Substitutions in an antibody Fv directed at the FKBP-type domain of Arabidopsis thaliana FKBP53

Target sequence: GKTVSVRYIGKLQKNGKIFDSNIGKSPFKFRLGIGSVIKGWDVGVNGMRVGDKRKLTIPPSMGYGVKGAGGQIPPNSWLTFDVELINVQ

Starting Fv: VH: QITLKESGPTLVKPTQTLTLTCTVSGFSLTEYYMHWIRQPPGKALEWLGVIYDDGDTNYNAAFMSRLTITKDNSKNQVVLTMNNMDPVDTATYYCARPEDGYYGLAYWGQGTLVTVSS VL: DIQMTQSPSSLSASVGDRVTITCKASQDIMDNLAWYQQKPGKAPKLLIYDASTRATGVPDRFSGSGYGTDFTFTISSLQPEDIATYFCQQYASSSWTFGQGTKLEIK

The site on the target, a peptidyl-prolyl isomerase domain, spanned a strand surface (R7 to I9, K11, K53, K55 and D82 to E84) and loop residues (K14 to I18, I23 and G24). In the starting model, CDR-L1 covered the strands, with light M30 lying against target residues that included I9, I23 and V83. Heavy CDR-H1 and CDR-H2 met the loop at target N15 and K17.

All structures and binding outcomes described here were computed, not measured. Antibody residues are labelled heavy or light and numbered sequentially along each chain. Each mutant was made from and compared with the reference, meaning the best design up to that point.

(1) The predicted effect of light D28L on binding was positive. In CDR-L1, the aspartate had formed a salt bridge with target R7 but also lay near the like charge of target E84. Leucine still rested against that arginine, although light M30 no longer did. Relief of charge repulsion may have outweighed the lost salt bridge. This mutant became the reference.

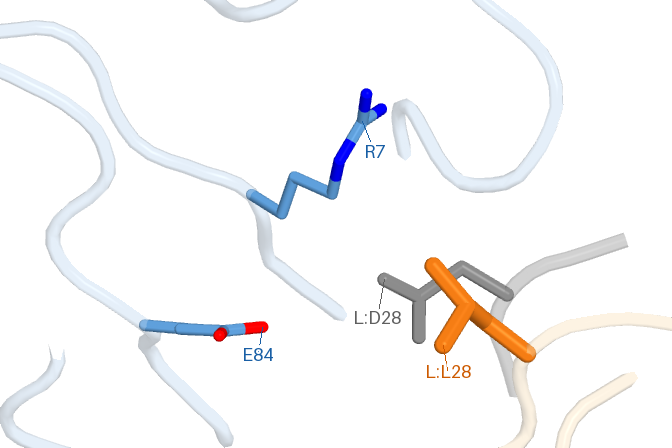
Light D28L beside target R7 and E84, with the old side chain gray, the new one orange and target residues blue. Only one of the repeated predictions is pictured each time, with dashes for its possible hydrogen bonds; the description keeps to bonds found in a majority of the models.

(2) The light M30R variant was predicted to bind far less strongly. The CDR-L1 methionine had lain against target I9, I23, D82 and V83. With arginine, the complex could not be modelled reliably, so no new contacts could be assigned. A charged group was plausibly ill suited to this partly hydrophobic patch. Methionine was kept.

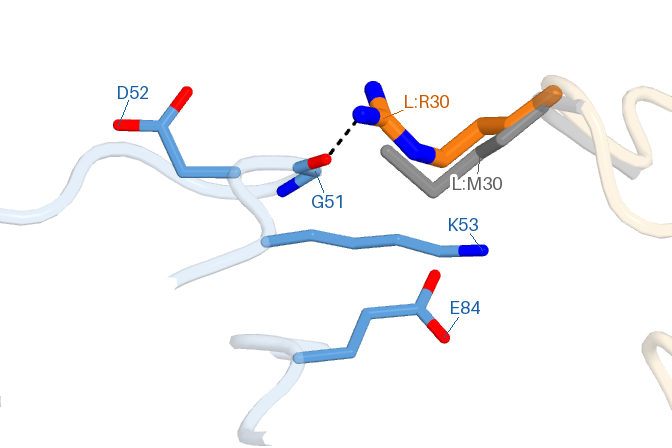
Light M30R, with the old binder laid onto the new pose, near target G51, D52, K53 and E84.

(3) Against the reference, heavy E31D was computed to be about equivalent. The CDR-H1 glutamate had only grazed target K14, whereas the shorter aspartate lay against it and formed a salt bridge. Heavy Y33 also gained hydrogen bonds to target N15 and the backbone of target K17. These additions brought no evident benefit, and the substitution was not retained.

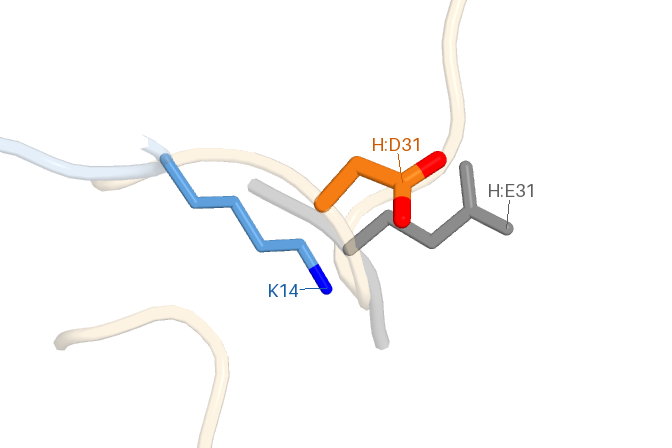
Heavy E31D beside target K14.

(4) The modelled effect of heavy Y52W on binding was roughly neutral. Tyrosine and tryptophan at this CDR-H2 position both lay against target K17, suggesting that either ring offered a suitable face to the lysine's aliphatic chain. The reference was unchanged.

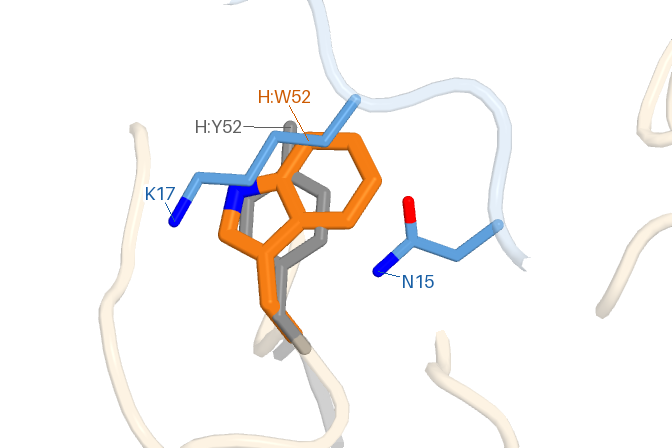
Heavy Y52W with target N15 and K17.

(5) The light S94N variant was expected to bind more strongly. Serine, in CDR-L3, had scarcely reached target I18. Asparagine made close contact with that residue and hydrogen-bonded to its backbone, so the longer polar side chain probably spanned a gap that serine could not. Light S94N joined light D28L in the reference.

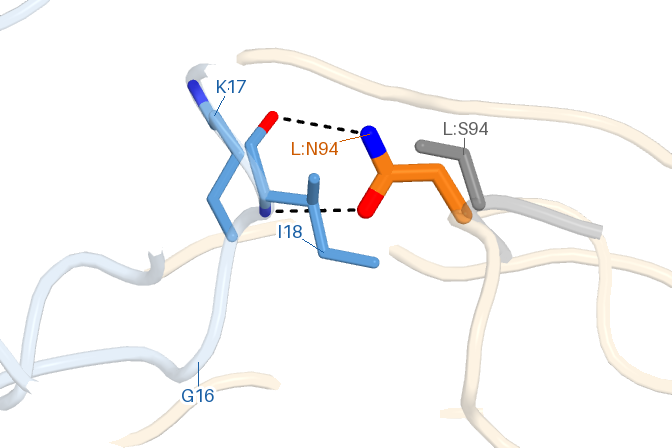
Light S94N with target G16, K17 and I18.

(6) Relative to the reference, predicted binding of light N94W was far weaker. The substitution removed the amide that had bonded to the backbone of target I18, and no dependable binding geometry emerged. The indole may have been too bulky to sit so close to the target's main chain. Asparagine was kept.

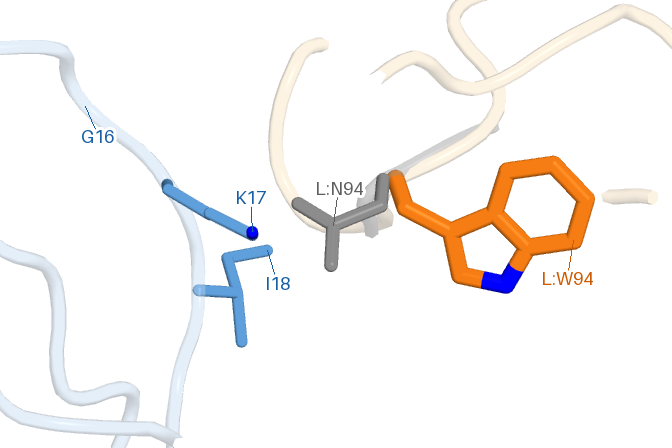
Light N94W with target G16, K17 and I18.

(7) Heavy G101Q had an essentially neutral effect on computed binding. The CDR-H3 glycine had brushed target Q13, and glutamine found no consistent partner. Contacts appeared between heavy Y102 and target N15 and between light framework Y67 and target E84, without apparent advantage. The substitution was not carried forward.

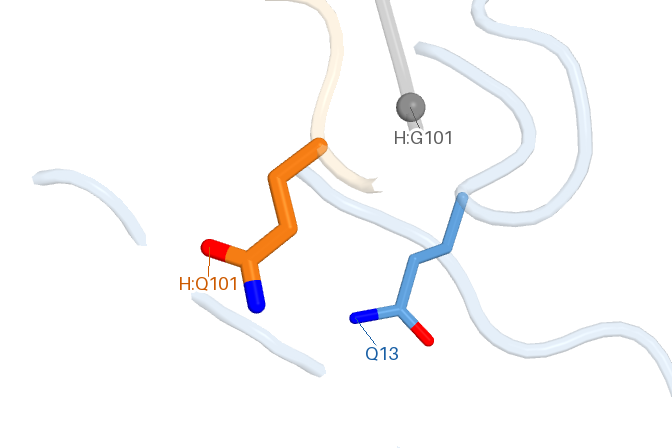
Heavy G101Q with target Q13.

(8) The heavy Y52S variant was predicted to bind much less strongly. In this reference the tyrosine lay against target N15 and K17, whereas serine held no lasting contact. Heavy Y33 lost its hydrogen bond to the backbone of target N15, and heavy D53 lost both its salt bridge to target K14 and its hydrogen bond to target N15. New loop contacts from heavy E31, Y33 and Y103 did not compensate. Since tryptophan had been tolerated, a large ring probably both covered the loop and held it in place for neighbouring residues. Tyrosine was kept.

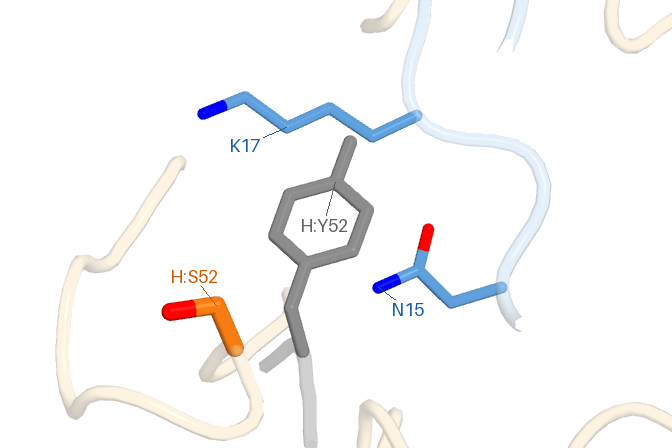
Heavy Y52S with target N15 and K17.

(9) Compared with the reference, heavy D53S was modelled as slightly weaker. The CDR-H2 aspartate had fitted against target K14 and N15, forming a salt bridge with the first and a hydrogen bond with the second. Serine kept only the hydrogen bond. Heavy Y52 also lost contact with target N15, as did light L28 with target R7. New contacts, from heavy Y32 to target K14 (including a hydrogen bond) and from heavy Y33 to target G16, may have softened the loss. Aspartate was retained.

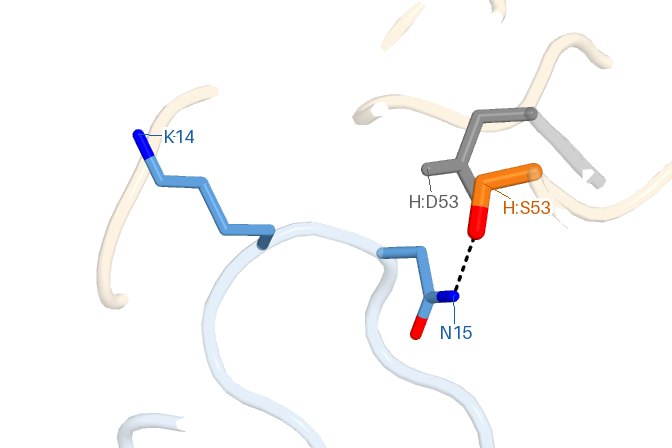
Heavy D53S with target K14 and N15.

(10) The predicted effect of heavy Y52W, now in the presence of light N94, was again about neutral. Tryptophan preserved the tyrosine's contacts with target N15 and K17. The backbone of heavy T30 gained a hydrogen bond to target K14, and heavy Y103 met target N15. The two rings still appeared interchangeable, and the reference stood.

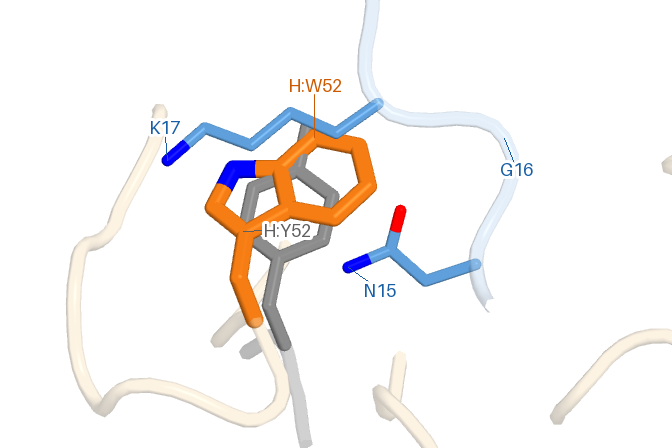
Heavy Y52W with target N15, G16 and K17.

(11) The variant combining heavy Y52W, light L28D and light N94V was expected to bind less strongly. Heavy W52 contacted target K17 but not N15. Light D28 regained its salt bridge to target R7, along with its proximity to target E84. Light V94 touched target I18, but its side chain could not hydrogen-bond to the backbone. Elsewhere, light Q27 bonded to the backbone of target G24, and light M30 exchanged target I23 for R7 and E84. Heavy D53 lost its salt bridge to target K14, and light D50 its contact with target K55. The missing bond to target I18 was a plausible cause, although valine was not examined alone. The mutant was set aside.

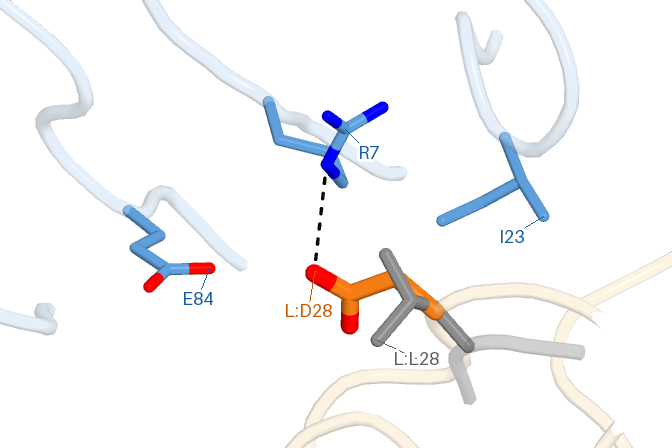
Light L28D, one of three substitutions in this mutant, with target R7, I23 and E84.

(12) Against the reference, the combination of heavy Y33S, heavy Y52W and light L28D was computed to be stronger. In CDR-H1, heavy Y33 had rested on target N15 and bonded to its backbone, whereas serine made only marginal contact. Heavy W52 again kept target K17 but not N15, and light D28 again paired with target R7 near E84. These contacts did not explain the gain, particularly as leucine had earlier been preferred at light position 28, and no single substitution could be credited. All three entered the reference, which retained light N94.

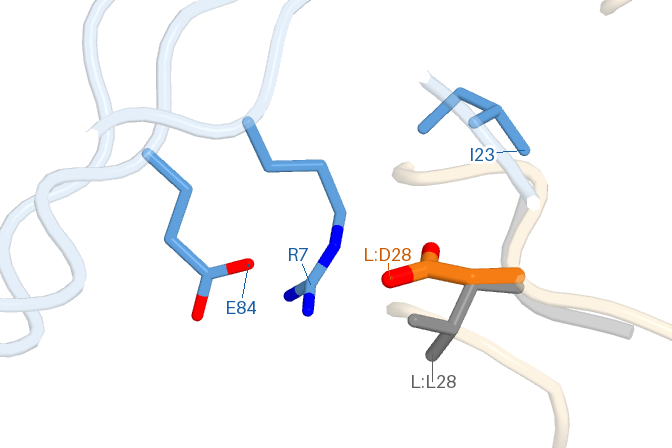
Light L28D, from this triple mutant, beside target R7, I23 and E84.

(13) The effect of heavy G101D on modelled binding was about neutral. Neither glycine nor aspartate engaged the target consistently, although light Y67 gained contact with target E84. Together with the glutamine result, this suggested that the position contributed little to the interface. Glycine was kept.

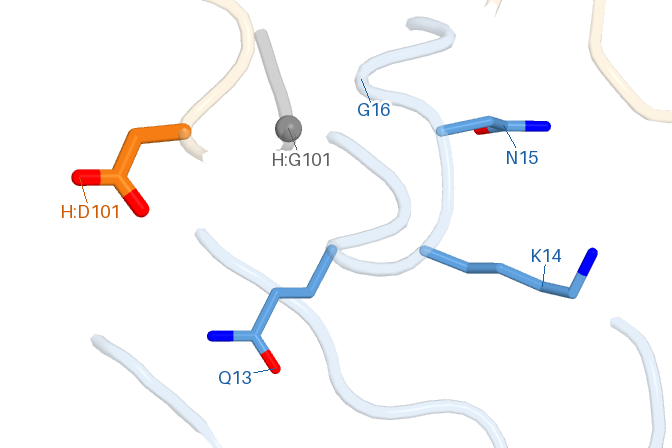
Heavy G101D with target Q13, K14, N15 and G16.

(14) The heavy Y102I variant was predicted to bind about as strongly as the reference. The CDR-H3 tyrosine had lain against target G16, while isoleucine made no persistent contact. Heavy D53 also ceased to press on target N15. Heavy Y103 may have compensated, as it gained contacts with target Q13 and N15 and a hydrogen bond to the backbone of the former. The substitution was not retained.

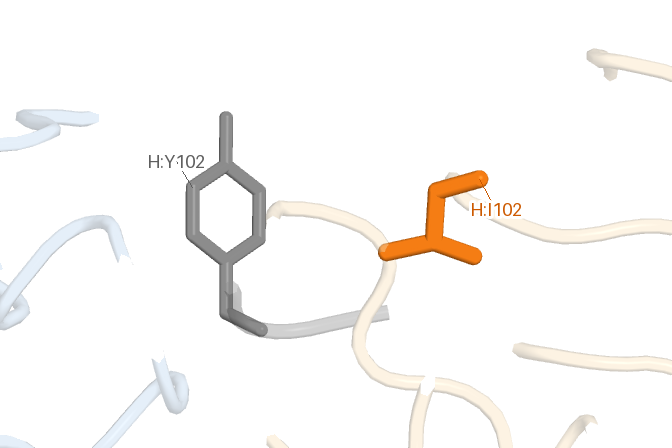
Heavy Y102I, with the old binder laid onto the new pose and no target residue close enough to be drawn.

The best design overall was mutant 12, which had a confidently modelled interface and was predicted to bind far more strongly than the starting Fv. It differed from the start by heavy Y33S, heavy Y52W and light S94N, light position 28 having returned to aspartate.

Final Fv: VH: QITLKESGPTLVKPTQTLTLTCTVSGFSLTEYSMHWIRQPPGKALEWLGVIWDDGDTNYNAAFMSRLTITKDNSKNQVVLTMNNMDPVDTATYYCARPEDGYYGLAYWGQGTLVTVSS VL: DIQMTQSPSSLSASVGDRVTITCKASQDIMDNLAWYQQKPGKAPKLLIYDASTRATGVPDRFSGSGYGTDFTFTISSLQPEDIATYFCQQYASNSWTFGQGTKLEIK

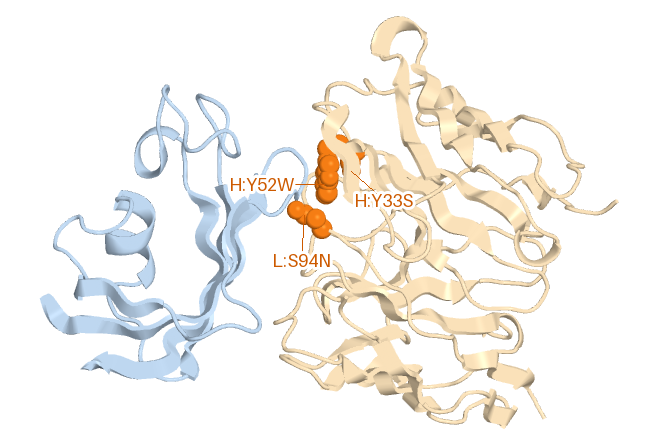
The final complex, with the target pale blue, the binder pale orange and side chains that differ from the start as orange spheres.

The predictions favored a binder that held both the strands and the adjoining loop through three main positions. Light 30 was suited by an uncharged, hydrophobic methionine on the patch around target I9, I23 and V83. Heavy 52 needed an aromatic ring, tyrosine or tryptophan, against target K17. Light 94 did best with asparagine, which reached the backbone of target I18.

Around these, acidic side chains met the target's lysines. Aspartate at heavy 53, paired with target K14, was slightly preferred to serine. In the final model, heavy D54 and D56 also paired with target K17, light D31 paired with target K55, and light N32 hydrogen-bonded to target K11 and D82, although these four were never varied. Light 28 favored leucine as a single substitution, yet the best design carried aspartate there, together with serine at heavy 33. Heavy 31, 101 and 102 were indifferent to the substitutions tried. The predictions argued most strongly against arginine at light 30, serine in place of the ring at heavy 52, and a bulky tryptophan at light 94.